# Editing a nanobody against a DUF2493 domain-containing protein

An arginine on one of the target's helices stood out at this site, its charged tip paired with an aspartate of the binder and its side chain flanked by leucine and tyrosine. The target was a DUF2493 domain-containing protein from Pseudomonadota, and the binder was a nanobody of 118 residues.

Target sequence: MPVRIIVCGGRDYADRARVFEVLDKVHALRVIAEVIQGDAPGADSLAKEWAKARGIKHTDCPADLKSLGRRAGPVRNRYMLTLKPDGVVAFSGGRGTLDMCRAAQEAGVPVYRP

Starting nanobody: EVKLVESGGGLVQPGGSLRLSCAASGFISNILLMGWYRQTPGKQRDLVADIILFGTIYYGDSVKGRFTISRDNTKNTVYLQMNSLKPEDTAVYYCAAIEIADINTFYWGQGTQVTVSS

The two are predicted to dock like this:
């Protein structure tokens, strides 16, 4: 059954080969129908690039909620979980990635940390 | 039509307590965020407290430990228990919400005045 995944990781995550390797492996095991990501630099952008390169739907959820200030990221992360993803793939990252993983656990969505 | 209806504002002495409530109606989708902001004349609205889906709560720094937000999901209602009130808490308190069908729209109530004075 095709899956919809959230991909997250650090804004400074730069290992394109690793992102492509991981997502290709996930795709081979469970057909990926959609990549959901926060449209930030780093892991998010690499996941979007992978989706484009493989002809897979991508959904961008930027944290551009200016009235929320420092809470824009956490609010965006929880919004992504309302899109009913089947899982989260979390590459190495900082506090924002940690928040995404925590939110997924609270929502009952599995997290894979490659 | 989306409506946010606040109640519970008023005049209170320093050190006193007040409880605000906000009832939401007319939303067509789940509420992502619901809470309270406050504004004094000539200043921007500041976060007081809000609840985001899956139970995450934020407080403004100046109210931590004194104010408590809670939510009754069965009524789409949030409450703000304000204890140990100070004159600096004097402001118009606005209920605010974001729904998942349109996360770019911040809905606001009409506001309720809280005045902390002798």
């Amino acid at each position: 059954m095709p899956v919809r995944i959230i991909v997250c990781g650090g804004r400074d995550y730069a290992d394109r080969a690793r992102v492509f390797e991981v997502l290709d492996k996930v795709h081979a095991l469970r057909v990926i129908a959609e990549v959901i990501q926060g449209d930030a630099p780093g892991a998010d952008s690499l996941a979007k690039e992978w989706a484009k390169a493989r002809g897979i739907k991508h959904t961008d959820c930027p944290a551009d909620l200016k009235s929320l200030g420092r809470r824009a990221g956490p609010v965006r992360n929880r919004y992504m979980l309302t899109l009913k993803p089947d899982g989260v793939v979390a590459f190495s990252g900082g506090r924002g990635t940690l928040d995404m993983c925590r939110a997924a656990q609270e929502a009952g969505v599995p997290v894979y940390r490659p | 039509e989306v409506k946010l209806v606040e109640s519970g504002g008023g005049l209170v002495q320093p050190g006193g307590s007040l409880r605000l409530s906000c009832a939401a109606s007319g939303f067509i989708s789940n509420i992502l965020l619901m809470g309270w902001y406050r504004q004094t004349p000539g200043k921007q609205r500041d976060l007081v407290a809000d609840i985001i889906l899956f139970g995450t709560i934020y407080y403004g720094d100046s109210v931590k430990g004194r104010f408590t937000i809670s939510r009754d999901n069965t009524k789409n209602t949030v409450y703000l228990q304000m204890n140990s009130l100070k004159p600096e808490d004097t402001a118009v308190y606005y209920c605010a919400a974001i729904e998942i069908a349109d996360i770019n729209t911040f809905y606001w109530g009409q506001g309720t005045q809280v005045t902390v004075s002798s």

All structures and binding outcomes here were predicted by computation, and none was measured in an experiment. Residues are numbered sequentially along each chain, without an antibody numbering scheme.

At the start, the binder's Asp50 formed that salt bridge with target Arg71, which also met binder Tyr37, Leu47 and Tyr58. In the binding loop CDR2, Ile52, Phe54 and Thr56 gathered around target Arg78. Leu32 of CDR1 lay against target Val75, Arg78 and Tyr79. From CDR3, Ile100 reached target Thr82, Ile103 met Tyr79, and Phe106 covered Ser67 and Leu68.

Each variant was made by editing the incumbent, the best binder so far, and was compared with it.

## Variant 1: Thr56→Ser

The predicted change in binding for Thr56→Ser was a large increase, and the variant became the incumbent. Threonine had hydrogen-bonded to target Arg78. Serine still rested against that residue but bonded to target Arg71 instead.

Nearby, the backbone of binder Leu53 gained a hydrogen bond to Arg78 and binder Ile52 reached target Pro74, while binder Tyr37 lost its bond to Arg71. Removing a methyl group while keeping the hydroxyl may have let CDR2 settle more comfortably against the helix.

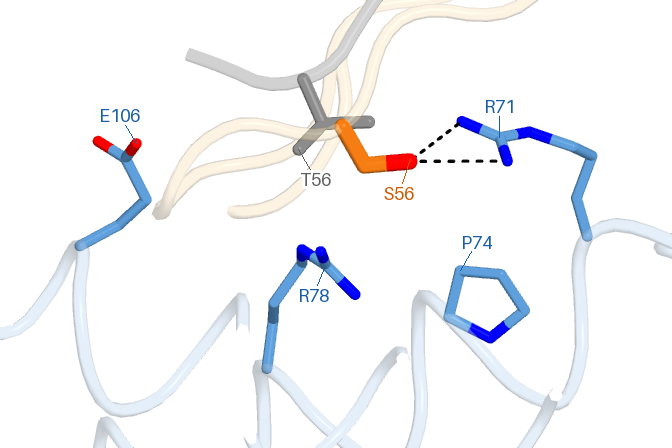
Thr56→Ser, with the old side chain in gray, the new one in orange, and target Arg71, Pro74, Arg78 and Glu106 in blue. Each close-up shows one of several predicted models, with close polar atoms joined by dashes; the text goes by what most predictions agree on, which may be fewer bonds.

## Variant 2: Tyr58→Ala

The Tyr58→Ala variant lost much of its predicted affinity and was discarded. The tyrosine had lain against target Arg70 and Arg71, and with alanine the binder could not be placed reliably. An aromatic ring offers arginine a broad surface that a methyl group probably could not replace.

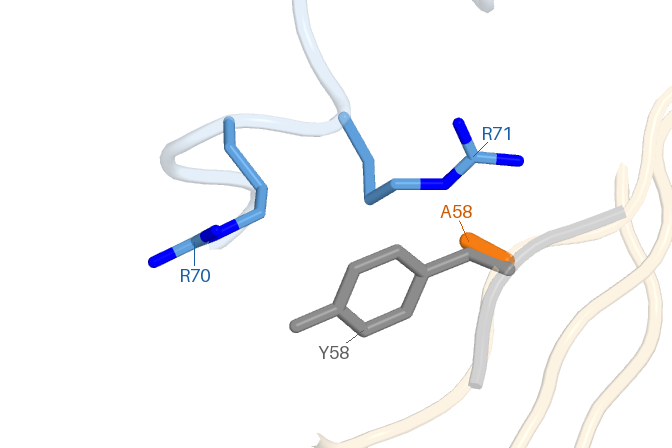
Tyr58→Ala, overlaid on the incumbent's pose beside target Arg70 and Arg71.

## Variant 3: Asp50→Gln, Tyr58→Asp and Ile100→Thr

As I read the prediction, Asp50→Gln, Tyr58→Asp and Ile100→Thr together were a large loss for binding. The edits removed the charge at position 50 that had paired with target Arg71, the ring against target Arg70 and Arg71, and some hydrocarbon beside target Thr82. No dependable complex emerged, and the damage could not be assigned to any one edit.

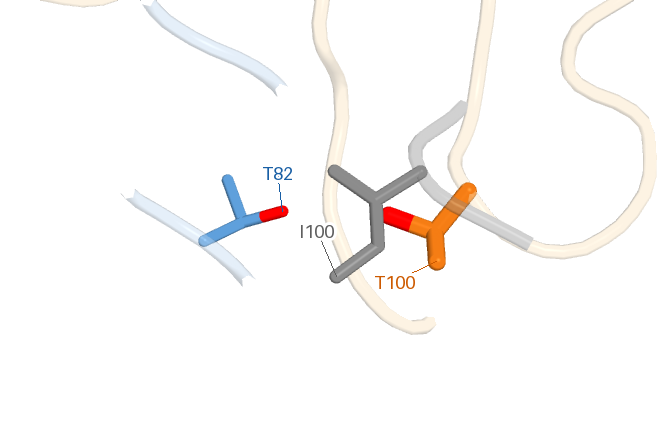
Ile100→Thr, overlaid on the incumbent's pose beside target Thr82.

## Variant 4: Asp50→Gln, Ser56→Trp and Tyr58→Trp

The variant with Asp50→Gln, Ser56→Trp and Tyr58→Trp was expected to bind far less avidly than the incumbent. All three original residues had touched target Arg71. Neutralizing its partner while adding two bulky rings may have left it both unpaired and crowded, although the modelled arrangement was too uncertain to show this.

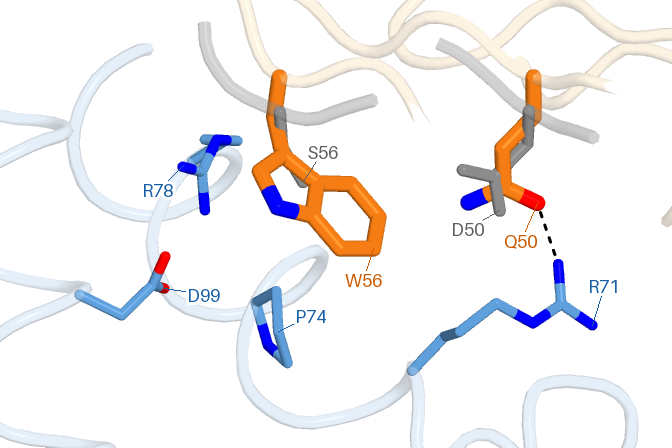
Ser56→Trp and Asp50→Gln near target Arg71, Pro74 and Arg78.

## Variant 5: Phe54→Arg, Ser56→Gln and Tyr58→Asp

The binder was altered by Phe54→Arg, Ser56→Gln and Tyr58→Asp, and its predicted grip was greatly loosened. Phe54 had occupied a patch formed by target Arg78, Leu81, Ala103, Glu106 and Ala107, whereas arginine only grazed the last two. Binder Gln56 kept the hydrogen bond to target Arg71, and Asp58 formed salt bridges with target Arg70 and Arg71.

The binder also shifted, and its Leu32 and Leu53 lost their contacts with Arg78. Placing a positive charge on a largely nonpolar patch beside an arginine may have cost more than the new bridges returned.

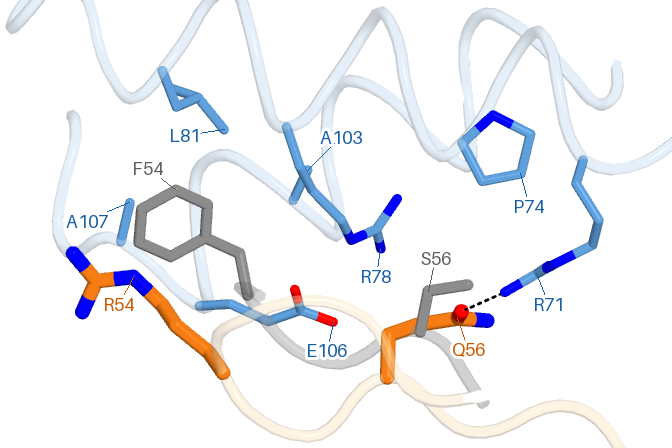
Phe54→Arg and Ser56→Gln with target Arg71, Arg78, Leu81, Glu106 and Ala107.

## Variant 6: Ser56→Asp and Ile100→Leu

Modelling suggested that, upon Ser56→Asp and Ile100→Leu, the binder lost a great deal of affinity. Serine had bonded to target Arg71 and isoleucine had touched target Thr82, but the variant found no trustworthy placement. An acid near arginines and a swap between isomers both look reasonable, and the contacts did not explain the loss.

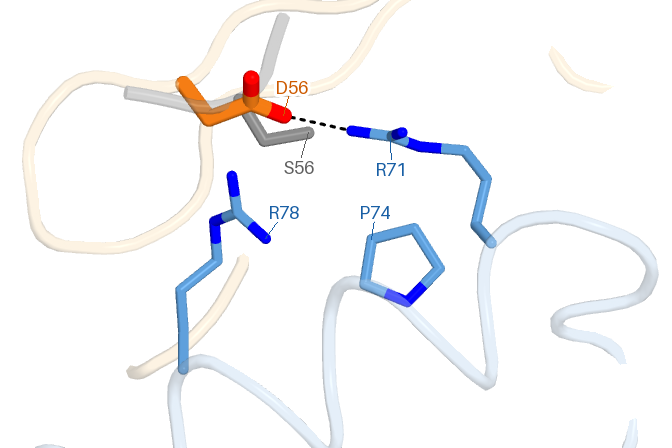
Ser56→Asp beside target Arg71, Pro74 and Arg78.

## Variant 7: Phe54→Asp, Tyr58→Arg and Ile100→Thr

For Phe54→Asp, Tyr58→Arg and Ile100→Thr, the computed change in binding was a large decrease. How this variant sat on the target remained unresolved. It put a charge where phenylalanine had covered target Leu81 and Ala107, an arginine opposite target Arg70 and Arg71, and a smaller residue by target Thr82. Lost nonpolar contact and charge repulsion were both plausible causes.

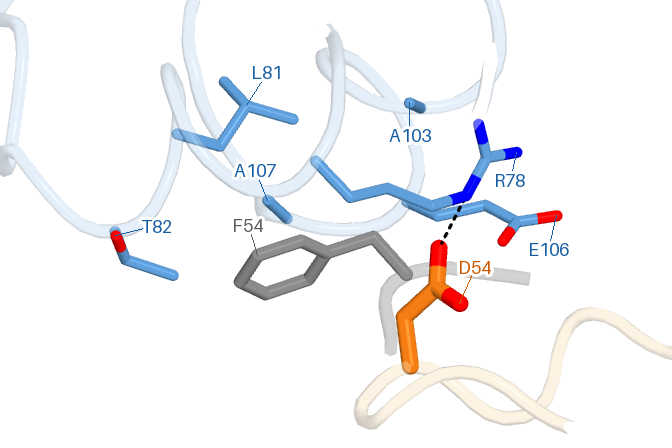
Phe54→Asp among target Arg78, Leu81, Ala103, Glu106 and Ala107.

## Variant 8: Tyr58→Asp

The Tyr58→Asp variant lost predicted affinity, so the incumbent stayed. Aspartate exchanged the ring's contact with target Arg70 for a salt bridge and still touched target Arg71. Binder Leu47 came away from Arg71, and binder Ile103 moved from target Leu65 to Val75. In this setting, an added ion pair apparently did not make up for the ring, perhaps because charged groups must shed water to meet.

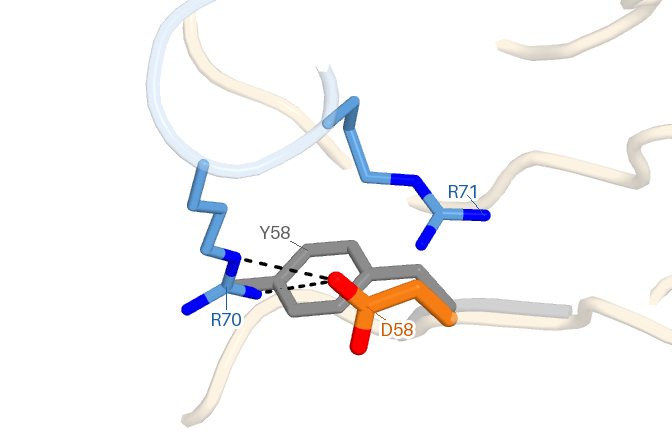
Tyr58→Asp facing target Arg70 and Arg71.

## Variant 9: Asp50→Tyr, Gly55→Trp and Phe106→Met

I took Asp50→Tyr, Gly55→Trp and Phe106→Met to be a heavy loss for predicted binding. The edits removed the acid paired with target Arg71, added bulk where glycine had skimmed target Arg78 and Glu106, and replaced the ring on target Leu68. Any of these could have mattered, and there was no credible bound structure to inspect.

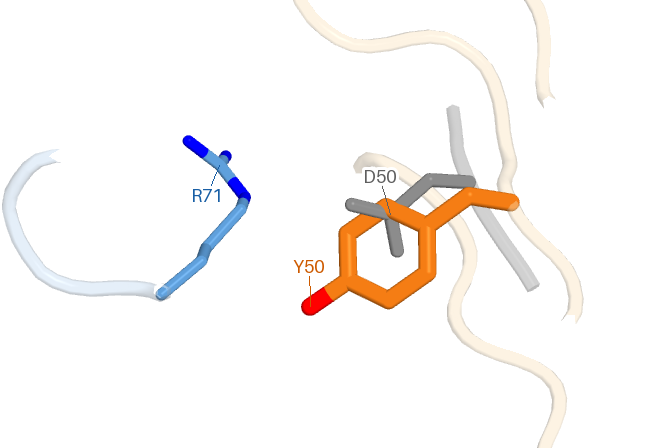
Asp50→Tyr beside target Arg71.

## Variant 10: Leu53→Phe and Tyr58→Met

With Leu53→Phe and Tyr58→Met, the binder was predicted to bind much less avidly than the incumbent. Leu53 had bonded to target Arg78 through its backbone, which phenylalanine could in principle also do. Flexible methionine may have been a poor substitute for the ring against target Arg70 and Arg71, but the new contacts could not be established.

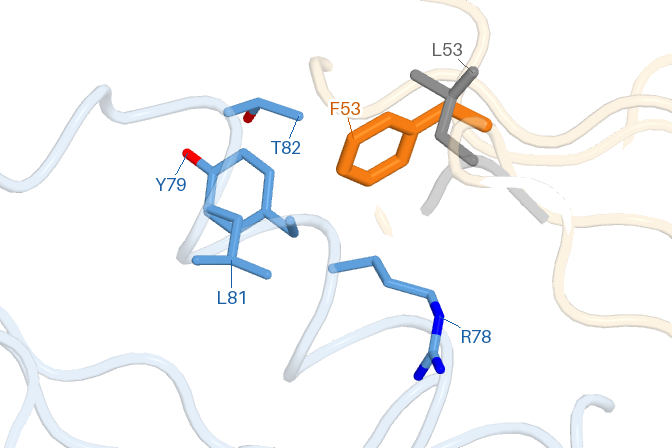
Leu53→Phe, overlaid on the incumbent's pose near target Arg78, Tyr79, Leu81 and Thr82.

## Variant 11: Tyr58→Ala and Asn104→Asp

The binder received Tyr58→Ala and Asn104→Asp, and its modelled hold weakened sharply. Asn104 had only brushed target Leu65. As with Tyr58→Ala alone, no convincing complex formed, so the new acid in CDR3 evidently did not compensate for removing the ring from target Arg70 and Arg71.

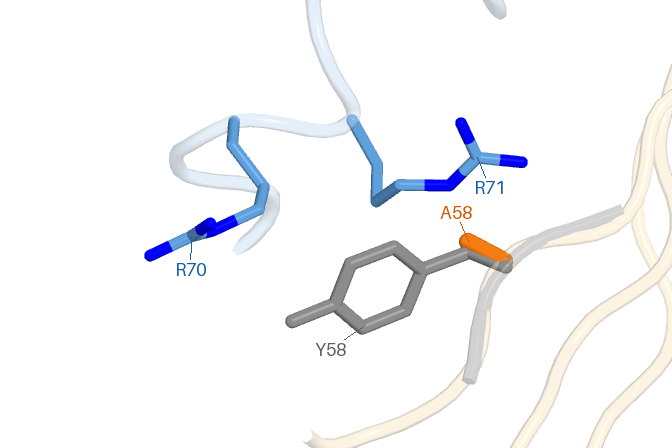
Tyr58→Ala, superimposed on the incumbent's pose with target Arg70 and Arg71.

## Variant 12: Leu33→Lys, Gly55→His and Ser56→Gln

Modelling indicated that Leu33→Lys, Gly55→His and Ser56→Gln cost the binder much of its affinity, leaving its position uncertain. Leu33 had lightly touched target Leu68 and Val75, and Gly55 had sat at the edge of target Arg78 and Glu106. Gln56 had managed to keep serine's bond to target Arg71 in variant 5. A charge beside nonpolar residues or crowding at the glycine therefore seemed plausible causes, though glutamine was not cleared.

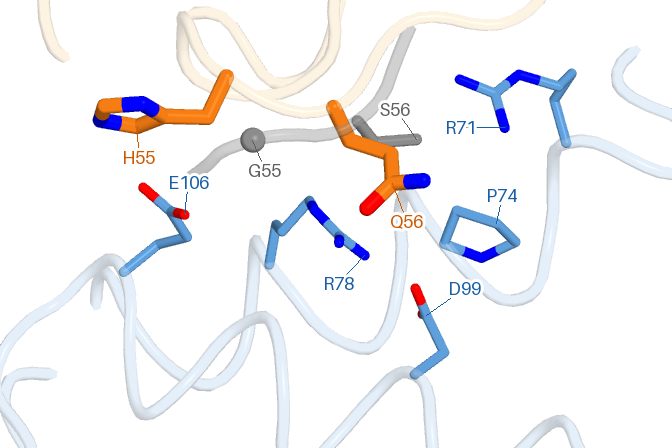
Ser56→Gln and Gly55→His, overlaid on the incumbent's pose near target Arg71, Arg78 and Glu106.

## Variant 13: Ile52→Leu and Ile98→Val

The predicted effect of Ile52→Leu and Ile98→Val was an increase in binding, and both joined Ser56 in the new incumbent. Ile52 had touched target Pro74, Val75 and Arg78, while leucine kept only Arg78. Val98 preserved the contact with target Leu68.

Elsewhere, binder Leu33 settled against Val75 and Ser56 bonded to Arg78, while the backbones of binder Leu53 and Phe54 gave up their bonds to that arginine. Small changes in shape may have improved the overall fit, but neither edit was tested alone.

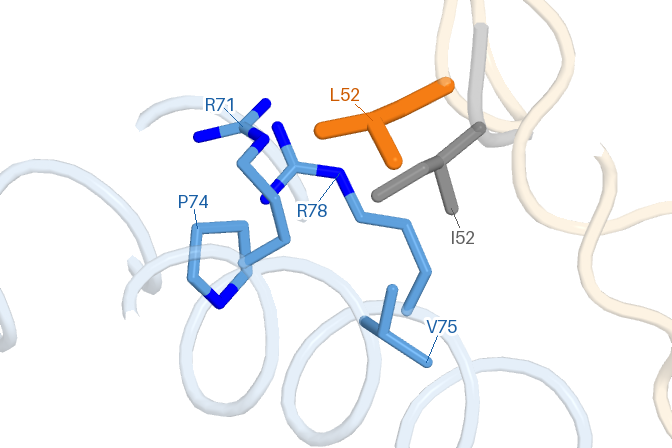
Ile52→Leu among target Arg71, Pro74, Val75 and Arg78.

## Variant 14: Asn30→Ile, Tyr58→Asp and Ile100→Thr

The variant carrying Asn30→Ile, Tyr58→Asp and Ile100→Thr gained predicted affinity, and all three edits were carried forward. Asn30 had made no lasting contact, whereas isoleucine reached target Thr82. Tyr58 had by now rested only on target Arg71, and aspartate kept that contact while forming salt bridges with both Arg70 and Arg71. Thr100 retained isoleucine's contacts with target Tyr79 and Thr82.

Tyr58→Asp alone had been unfavorable in an earlier incumbent. Either its value depended on its surroundings, or the accompanying edits outweighed its cost.

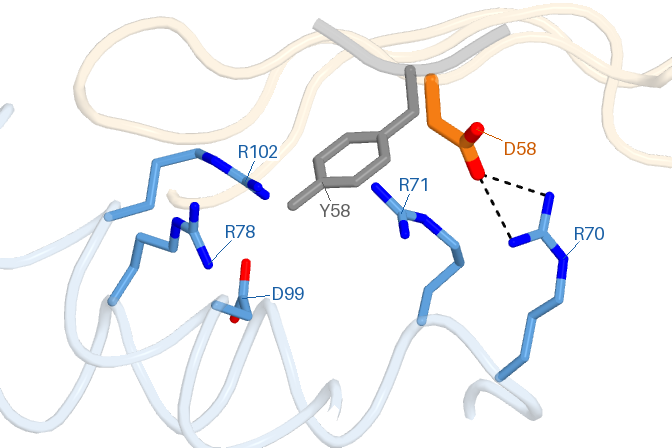
Tyr58→Asp with target Arg70, Arg71 and Arg78.

## Variant 15: Asp50→Glu, Phe54→Ala and Tyr59→Phe

By my reading, Asp50→Glu, Phe54→Ala and Tyr59→Phe were a major setback for computed binding. No well-defined complex was obtained. Glutamate kept the charge that had paired with target Arg71 but lengthened its reach, and alanine removed the ring from target Arg78, Leu81, Glu106 and Ala107. Those edits seemed the likelier causes, since binder Tyr59 had made no consistent contact.

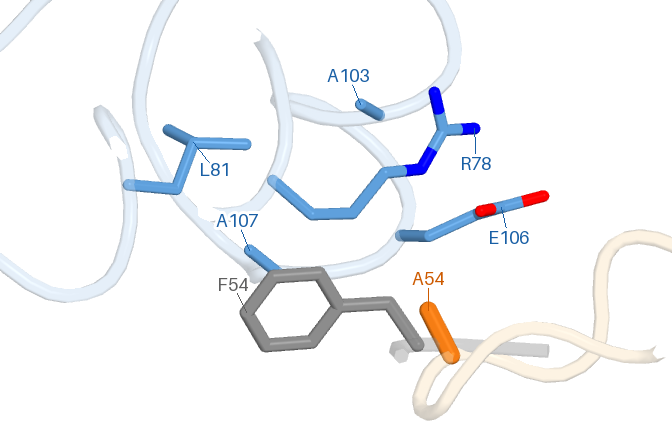
Phe54→Ala, overlaid on the incumbent's pose among target Arg78, Leu81, Glu106 and Ala107.

## Variant 16: Phe106→Asn

The Phe106→Asn variant was expected to bind less avidly than the incumbent and was set aside. Phenylalanine had leaned on target Leu68, which asparagine scarcely reached. A small polar amide probably left that hydrophobic side chain poorly covered, and a new contact between binder Leu52 and target Pro74 did not make up the difference.

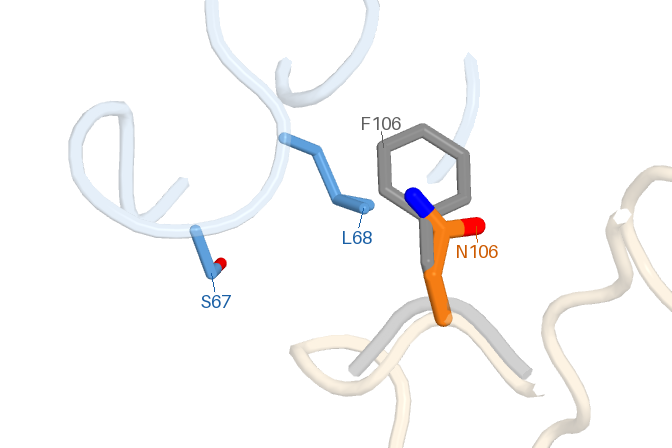
Phe106→Asn beside target Ser67 and Leu68.

## Variant 17: Leu52→Ile and Thr100→Ile

The edits Leu52→Ile and Thr100→Ile restored two starting residues, and the binder's predicted grip became far looser. Ile52 kept leucine's contacts with target Val75 and Arg78 and added Pro74, while Ile100 still met target Tyr79 and Thr82.

Binder Ser56, however, lost its hydrogen bonds to target Arg78 and Glu106, even as the backbone of binder Leu53 regained its bond to Arg78. Isoleucine branches closer to the backbone than leucine and may have nudged CDR2 out of position, although the edit at position 100 could also have contributed.

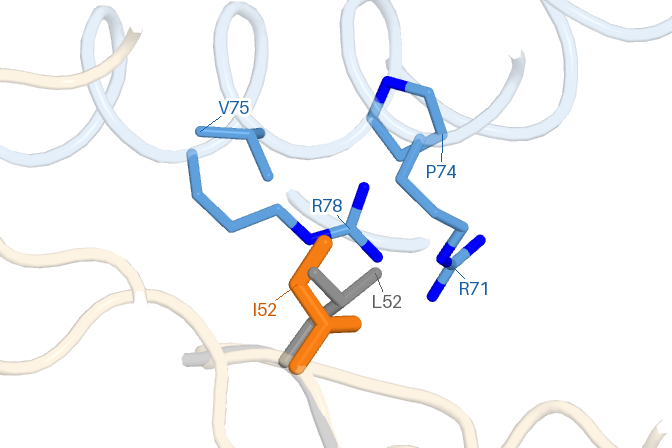
Leu52→Ile among target Arg71, Pro74, Val75 and Arg78.

## The final design

The best design overall was variant 14: EVKLVESGGGLVQPGGSLRLSCAASGFISIILLMGWYRQTPGKQRDLVADILLFGSIDYGDSVKGRFTISRDNTKNTVYLQMNSLKPEDTAVYYCAAVETADINTFYWGQGTQVTVSS

It carried Asn30→Ile, Ile52→Leu, Thr56→Ser, Tyr58→Asp, Ile98→Val and Ile100→Thr. Its predicted binding was far better than that of the starting nanobody, and its interface was modelled with confidence.

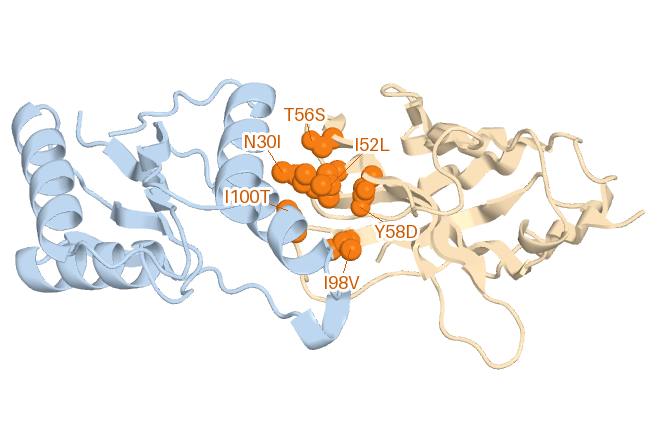
The whole final complex, with the target in pale blue, the binder in pale orange, and side chains that differ from the start as orange spheres.

## What this target wanted from a binder

The predictions favored a CDR2 fitted to the target's arginines. In the best design, binder Asp50 paired with target Arg71, a small Ser56 bonded to target Arg78 and Glu106, and Leu52 lay on target Val75 and Arg78. Binder Phe54 spread an aromatic ring over the patch around target Leu81 and Ala107. Position 58, facing target Arg70 and Arg71, accepted tyrosine or, in the final combination, aspartate.

Around this core, the favored contacts were mostly nonpolar. Binder Phe106 and Val98 covered target Leu68, binder Leu32 and Leu33 met target Val75, and binder Ile30 and Thr100 met target Thr82.

The predictions disfavored alanine at binder position 58 and a small polar residue at 106. Every variant that replaced binder Asp50, Phe54 or Gly55 also fared far worse, though always with other edits present. Added salt bridges were no guarantee of improvement, and the clearest predicted gain from a single edit came from removing one methyl group.